# Side-chain changes in a minibinder for holo-[acyl-carrier-protein] synthase

Our target is holo-[acyl-carrier-protein] synthase from Sphingobacteriales: MLSLIKEIANEKEFAIGNDVVHLPQFELSYQELFKRKVYTDKEMAYCEQFEPALLRYASTWAAKEAVYKAVKQLNPDPLAFKKIEILREKIGGKPIVNLPSNYDNLSVSLSLSHDGDYVWAVALVKENL

Our starting design is a helical minibinder of 87 residues: GQERIERTFAIAMRLLQKAYNTPDPDEAYAIIQQALRELYSVVYETNDEKADMVFLRAAYVFRKLNLTDDPRQLIREAIEEVEKILQ

In silico complex, binder last:
């Protein structure tokens, strides 16, 4: 039973990445220049709907890191964080991850959470057949 | 220019390697902070994509160094990623 379960898991082309962001530590790197280098216009527009916006910028960063870690397990090429685009709607929407077209063979599922000063992101990346 | 960017990459890599070889975690943290300062000047003044990627890797180490169970491995992985970026 364990051997079969291990074989099934090993045959799936998927990877998991996660990231935890501590808001005080994130704030050191959160400056106008950093925002322009990391976030797309759509991401900034989403985050700026909130007061304070810092939490949403931090959760977007955590999401980018989680996705990056998962993608790198399946494709080790360098990938700029601005090209990992996280799109969210203010009401009810599941986060959507956009990657450059050379990653069209990958499907990404993303979950975000927040409690106190901590933000969590978990990404599952699967190769499409 | 490009010569300044490349010198900055060399300095940042030496600082990451120094931090990797520094057993005192407070001292390693300060060395990573110094690497960030060096990289920030290039990132601020240019639009070099490699510089942005190297800066963000160093920033990731800086944010995680005091939170990880294995700070040495965190720094080693960042060095390896930076090497790939700079190839």
């Amino acid at each position: 039973m364990l051997s079969l379960i291990k074989e099934i898991a090993n045959e799936k082309e998927f990877a998991i990445g996660n990231d935890v962001v501590h808001l005080p530590q994130f704030e050191l790197s959160y400056q106008e220049l950093f925002k322009r280098k990391v976030y797309t216009d759509k991401e900034m527009a989403y985050c700026e709907q909130f007061e304070p916006a810092l939490l949403r910028y931090a959760s977007t960063w955590a999401a980018k890191e989680a996705v990056y870690k998962a993608v790198k397990q399946l494709n080790p090429d360098p990938l700029a964080f601005k090209k990992i685009e996280i799109l969210r709607e203010k009401i009810g929407g599941k986060p959507i991850v956009n990657l450059p077209s050379n990653y069209d063979n990958l499907s990404v599922s993303l979950s975000l959470s927040h409690d106190g000063d901590y933000v969590w992101a978990v990404a599952l990346v699967k190769e499409n057949l | 220019g490009q010569e300044r960017i490349e010198r900055t990459f060399a300095i940042a890599m030496r600082l990451l390697q120094k931090a990797y070889n520094t057993p005192d975690p407070d001292e390693a943290y300060a060395i990573i902070q110094q690497a960030l300062r060096e990289l920030y000047s290039v990132v601020y003044e240019t639009n070099d994509e490699k510089a942005d990627m190297v800066f963000l890797r160093a920033a990731y180490v800086f944010r995680k160094l005091n939170l990880t169970d294995d700070p040495r491995q965190l720094i080693r992985e960042a060095i390896e990623e930076v090497e790939k970026i700079l190839q």

Let's begin with the site on the target. A strand supplies Asp19 through His22, helices supply hydrophobic residues such as Phe26, Leu33, Phe34 and Trp61, and a loop adds Pro78 through Ala80. Among them sit polar Gln25, Ser29 and Tyr68, and charged Lys37, Glu65 and Lys72.

Every structure and outcome here is computed, and none has been tested by experiment. Each step changes the best binder so far, which we call the parent. The starting design has no reliably placed pose, so we begin without contacts we can trust.

## 1. Arg57Ala

We first trim the binder's Arg57, in helix 3 and with no known partner, to a methyl group. This is computed to be unfavorable. Alanine suits a helix but gives up charge and reach; with neither design convincingly docked, we cannot tell whether that matters.

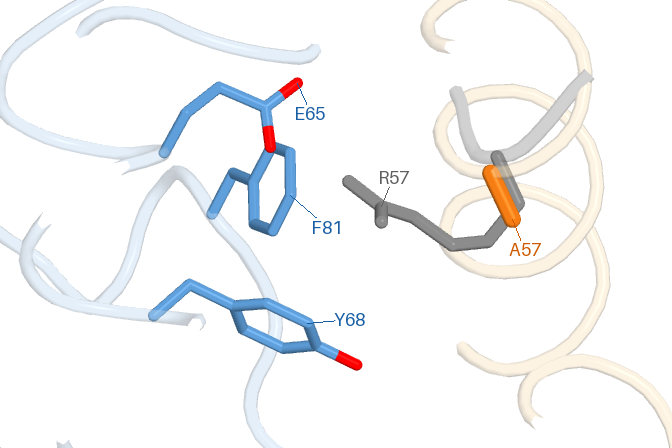
Arg57Ala, with the old side chain in gray, the new one in orange, and target Glu65, Tyr68 and Phe81 in blue. Each close-up shows one of several predicted models, with close polar atoms joined by dashes; the description keeps to bonds found in a majority of the models.

## 2. Asp52Glu

Next, the binder's Asp52, also in helix 3 and without assigned contacts, keeps its charge and grows by a methylene. The change is predicted to be harmful. The pose remains uncertain and offers no explanation.

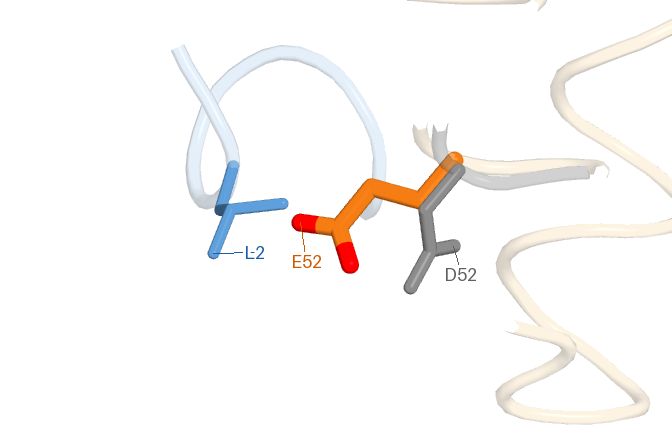
Asp52Glu beside target Leu2, with the old binder laid onto the new pose.

## 3. Asn47Trp/Tyr60Asn

Here a binder loop gains a large ring at position 47, while helix 3 loses one at position 60. Neither original residue has a dependable contact. Together they are computed to be unfavorable, and we cannot divide the cost between them.

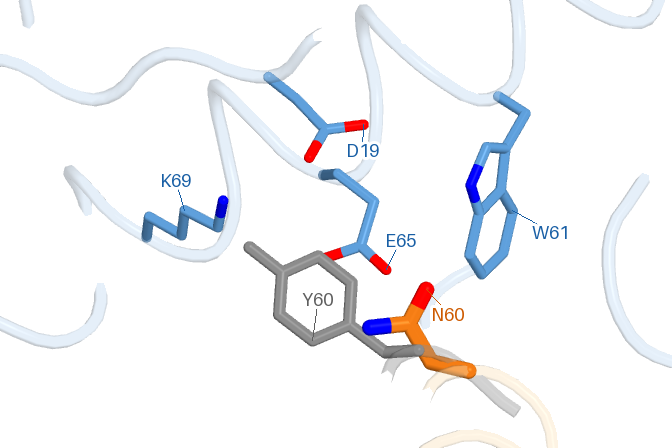
Tyr60Asn with target Asp19, Trp61, Glu65 and Lys69.

## 4. Glu81Arg

Now we reverse a charge in the binder's helix 4, where Glu81 has no established partner. The reversal is predicted to be harmful. Electrostatics could be responsible, but the variant is too poorly placed to tell.

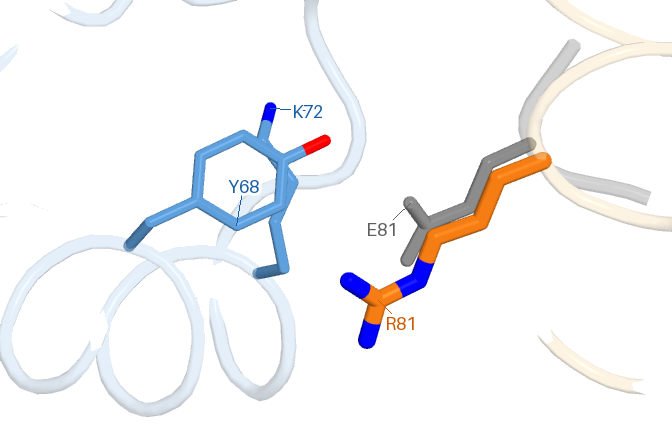
Glu81Arg with target Tyr68 and Lys72.

## 5. Phe62Leu/Arg63Pro

Two neighbours in the binder's helix 3, their contacts unknown, become leucine and proline. The pair is computed to be unfavorable, again without a settled pose. Proline lacks a backbone amide hydrogen and may disrupt the helix, although the lost ring could also contribute.

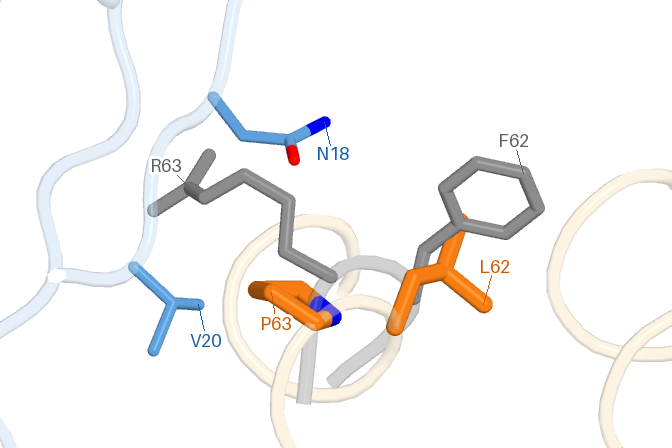
Phe62Leu/Arg63Pro near target Asn18 and Val20, with the old binder laid onto the new pose.

## 6. Lys64Arg

What if the binder's Lys64, in helix 3 with no trustworthy contacts, trades its amine for a guanidinium? That is predicted to be harmful. Keeping the positive charge is apparently not enough, though no contact shows why.

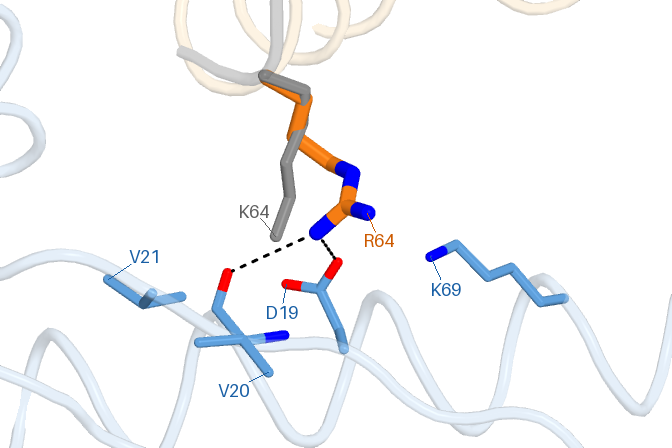
Lys64Arg with target Asp19, Val20, Val21 and Lys69.

## 7. Asp52Gln/Leu56Val

This step neutralizes Asp52 and shortens Leu56, both in the binder's helix 3 and neither with defined partners. The combination is computed to be unfavorable, and docking stays unresolved. Valine's weaker preference for helices is one possible cause, and the missing charge is another.

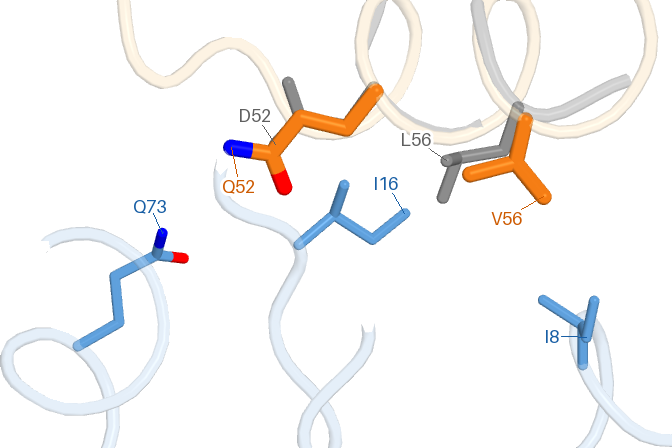
Asp52Gln/Leu56Val near target Ile8, Ile16 and Gln73, with the old binder laid onto the new pose.

## 8. Val43Gln

We move to the binder's helix 2, where Val43, whose surroundings we cannot assign, becomes longer and polar. Glutamine is predicted to be harmful here. Hydrophobic character may matter, but this variant provides no firm structure to confirm it.

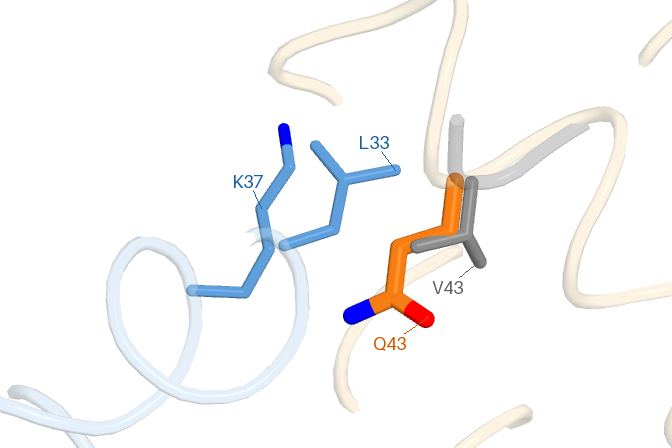
Val43Gln with target Leu33 and Lys37.

## 9. Tyr44Met

Next door, the binder's Tyr44, equally unplaced, exchanges its ring and hydroxyl for a flexible thioether. The exchange is computed to be unfavorable, with no reliable contacts to account for it. Our parent is still the starting design.

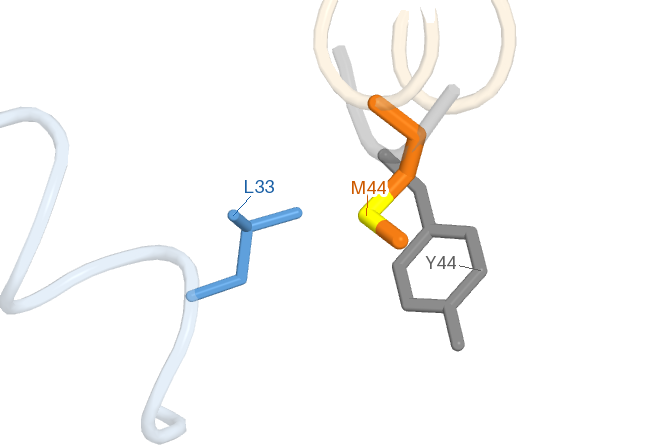
Tyr44Met with target Leu33.

## 10. Glu49Lys/Asp52Thr

Two acids in the binder's helix 3, both without known partners, become lysine and threonine, making this stretch more positive. The pair is predicted to be harmful. No clear pose emerges, and neither change can be singled out.

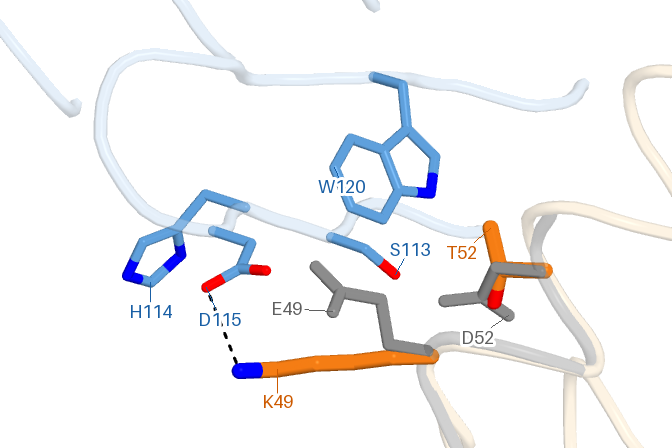
Glu49Lys/Asp52Thr near target Ser113, His114, Asp115 and Trp120, with the old binder laid onto the new pose.

## 11. Arg63Gln

The binder's Arg63, in helix 3 with no assignable contacts, becomes a shorter, neutral amide. This is computed to be strongly favorable, and the variant becomes the parent.

We now have a pose we can read. The binder's Gln63 rests against target Phe26 and Trp61 and hydrogen bonds to target Ser29 and Trp61. An amide plausibly fits this partly aromatic spot while satisfying its polar groups, whereas arginine may be too long or too costly to bury. Simply removing arginine seems insufficient, since proline did not help in step 5, although a second change came with it.

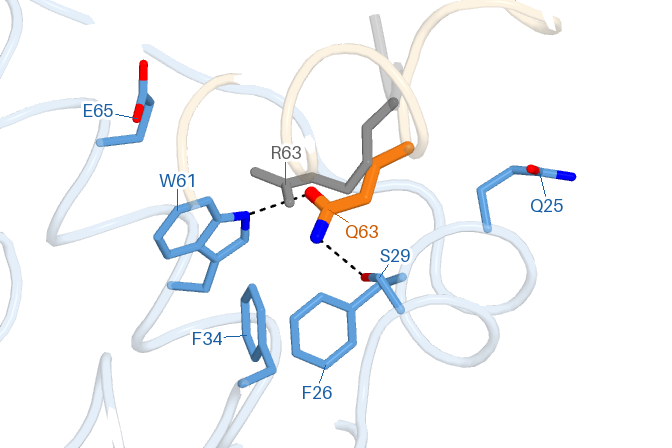
Arg63Gln with target Phe26, Ser29, Trp61 and their neighbours.

## 12. Thr46Tyr/Asp52Gln

Both of these binder positions meet target Lys37. Thr46, in a loop, makes a backbone hydrogen bond to it, and Asp52 lies against it and forms a salt bridge. Changing them to tyrosine and glutamine is predicted to be severely harmful.

The binder loses its well-defined pose. Glutamine cannot supply the acid that pairs with the lysine, which is a likely cause, but a bulky tyrosine might also distort the loop.

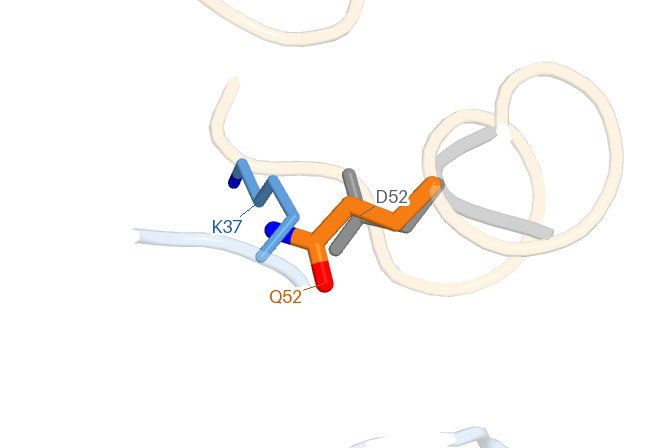
Asp52Gln beside target Lys37, with the variant laid onto the parent's pose.

## 13. Arg57Lys

In the parent, the binder's Arg57 forms a salt bridge with target Glu65. We substitute lysine, which carries the same charge. The substitution is computed to be unfavorable.

The bridge disappears, and the lysine lies against target Tyr68 and Phe81, while binder Leu56 picks up target Lys37. That packing apparently fails to compensate. Arginine's longer reach and broad guanidinium are probably what let this position engage the glutamate.

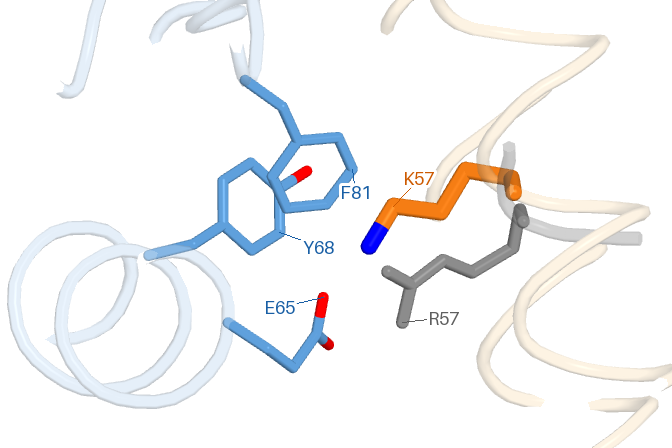
Arg57Lys with target Glu65, Tyr68 and Phe81.

## 14. Phe55Trp

The binder's Phe55, in helix 3, touches target Leu33, and we enlarge its ring to an indole. This is predicted to be helpful, so Trp55 joins Gln63 in the parent.

The tryptophan spans target Leu33, Phe34 and Lys37. Elsewhere, binder Leu56 gains target Lys37 and Trp61, and binder Ile85 reaches target Pro78, while binder Ala59 loses target Phe34. The likely benefit is fuller coverage of a hydrophobic patch, to which a lysine's carbon chain can also contribute.

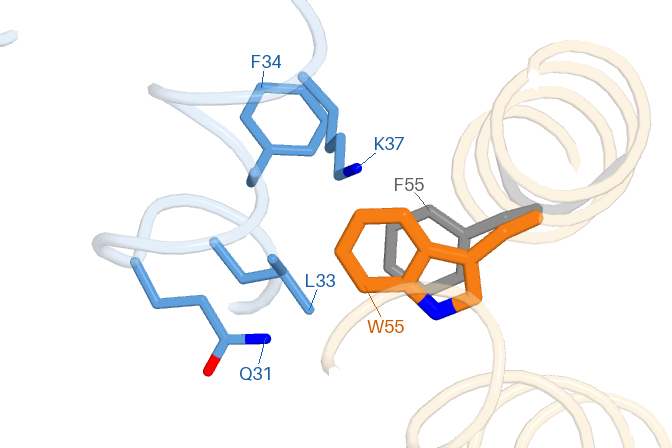
Phe55Trp with target Gln31, Leu33, Phe34 and Lys37.

## 15. Lys64Tyr

At the target's strand, binder Lys64 makes a salt bridge with Asp19 and a hydrogen bond to the backbone of Val20. Putting tyrosine in its place is computed to be unfavorable.

Tyrosine hydrogen bonds to the same partners and adds packing against target Val20 and Val21. But the charge pair is gone, and binder Leu56 loses target Trp61. The inference is that a positive charge facing this aspartate is worth more than extra contact surface.

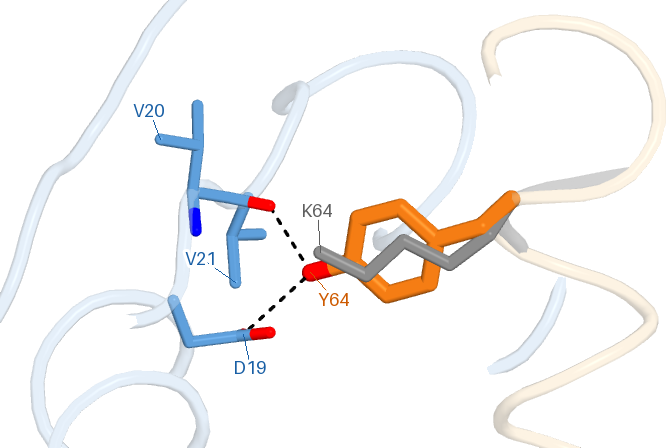
Lys64Tyr with target Asp19, Val20 and Val21.

## 16. Val43Glu

We return to the binder's Val43, now seen nestled against target Leu33 and Lys37, with a backbone hydrogen bond to that lysine. What does glutamate do here? It is predicted to be very harmful.

Glu43 holds no consistent contact with the target, and the interface shifts. Binder Tyr44, Thr46 and Tyr60 lose target Leu33, Lys37 and Trp61, respectively, while binder Tyr40 gains target Gln31 and binder Phe62 gains a backbone hydrogen bond to target Gln25. Despite the nearby lysine, this position seems to need compact, nonpolar packing, which also fits the glutamine result in step 8.

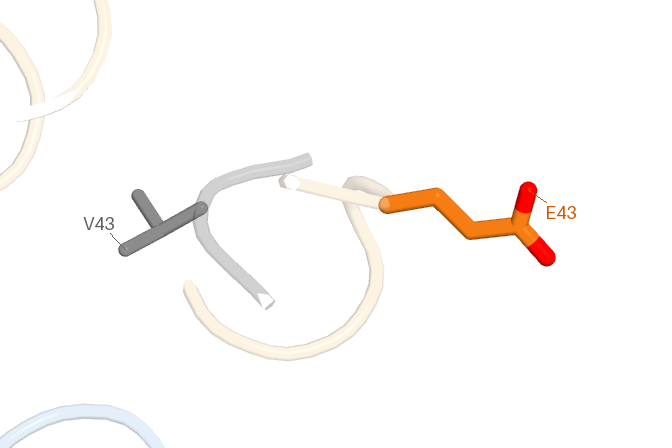
Val43Glu, with the old binder laid onto the new pose and no target residue near enough to draw.

## 17. Leu67Lys

The binder's Leu67, late in helix 3, leans on target His22 and Gln25. Replacing it with lysine is predicted to be harmless, leaving the design about level, and the parent keeps leucine.

Lysine touches the same residues. Presumably its carbon chain stands in for leucine while its charge stays in water.

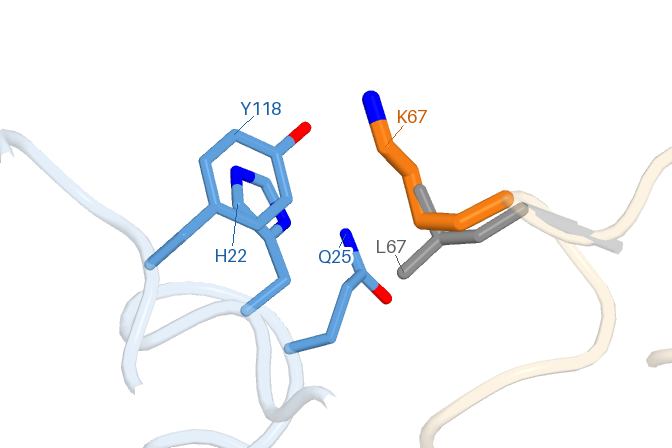
Leu67Lys with target His22, Gln25 and Tyr118.

## 18. Asn66Pro/Glu81Asp

The binder's Asn66, in helix 3, has no persistent target contact. Its Glu81, in helix 4, touches and hydrogen bonds to target Tyr68 and forms a salt bridge with target Lys72. Changing them to proline and aspartate is computed to be favorable, and both changes carry forward.

Pro66 now meets target Gln25, and Asp81 keeps the glutamate's interactions. Target Gln25 also gains a hydrogen bond with binder Tyr29 and a backbone hydrogen bond with binder Phe62. In exchange, binder Leu56, Leu67 and Ile85 release target Lys37, Gln25 and Pro78, respectively.

Proline may be easier to accommodate near the helix's end than at position 63, and the rearrangement around target Gln25 could explain the gain. The shorter acid might help too, so the credit stays with the pair.

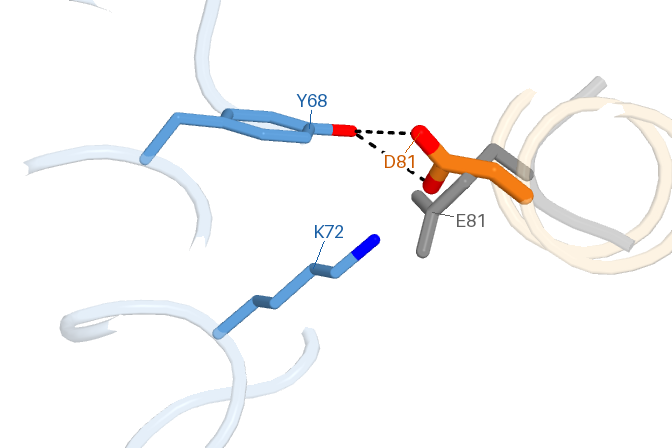
Glu81Asp with target Tyr68 and Lys72.

## 19. Phe62Gln

The binder's Phe62 lies against target Leu28 and Ser29, alongside its backbone hydrogen bond to target Gln25. Swapping the ring for an amide is predicted to be harmless but brings no clear gain, so phenylalanine stays.

Gln62 only grazes target Gln25 and Ser29, and binder Tyr29 loses its hydrogen bond to the former. However, binder Gln63 now packs against both, and binder Leu67 regains target Gln25. These neighbours may make up for the missing ring.

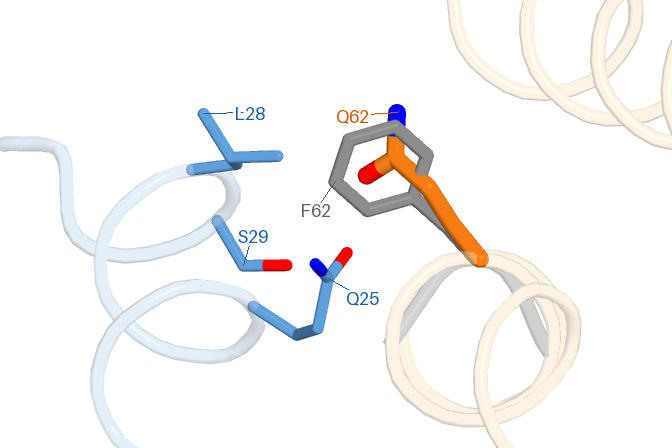
Phe62Gln with target Gln25, Leu28 and Ser29.

## What this target wants from a binder

The best design carries Phe55Trp/Arg63Gln/Asn66Pro/Glu81Asp and is computed to be far more favorable than the start, with a confidently modelled interface: GQERIERTFAIAMRLLQKAYNTPDPDEAYAIIQQALRELYSVVYETNDEKADMVWLRAAYVFQKLPLTDDPRQLIREAIEDVEKILQ

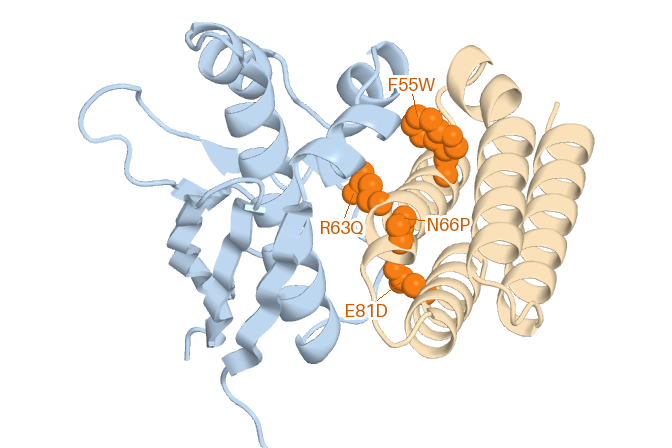
The whole final complex, with the target pale blue, the binder pale orange, and side chains that differ from the start as orange spheres.

The predictions favor an interface carried mainly by the binder's helix 3. Above all, they favor neutral glutamine at position 63, hydrogen bonded to target Ser29 and Trp61. Around target Leu33 and Phe34 they favor nonpolar cover, with a broad tryptophan at binder position 55 and a compact valine at 43, supported by binder Tyr40, Tyr44 and Leu56.

They also favor matched charges: binder Arg57 with target Glu65, binder Lys64 with target Asp19, and acids at binder positions 52 and 81 with target Lys37 and Lys72. Binder Tyr60 hydrogen bonds to target Asp19 and Lys69, and binder Pro66 touches target Gln25, though neither position is tested alone. Binder positions 62 and 67 tolerate the polar replacements tried.

What the predictions discourage is arginine at binder position 63, a polar or charged side chain at 43, and giving up a salt bridge for extra packing at 57 or 64, even when the replacement keeps the same charge.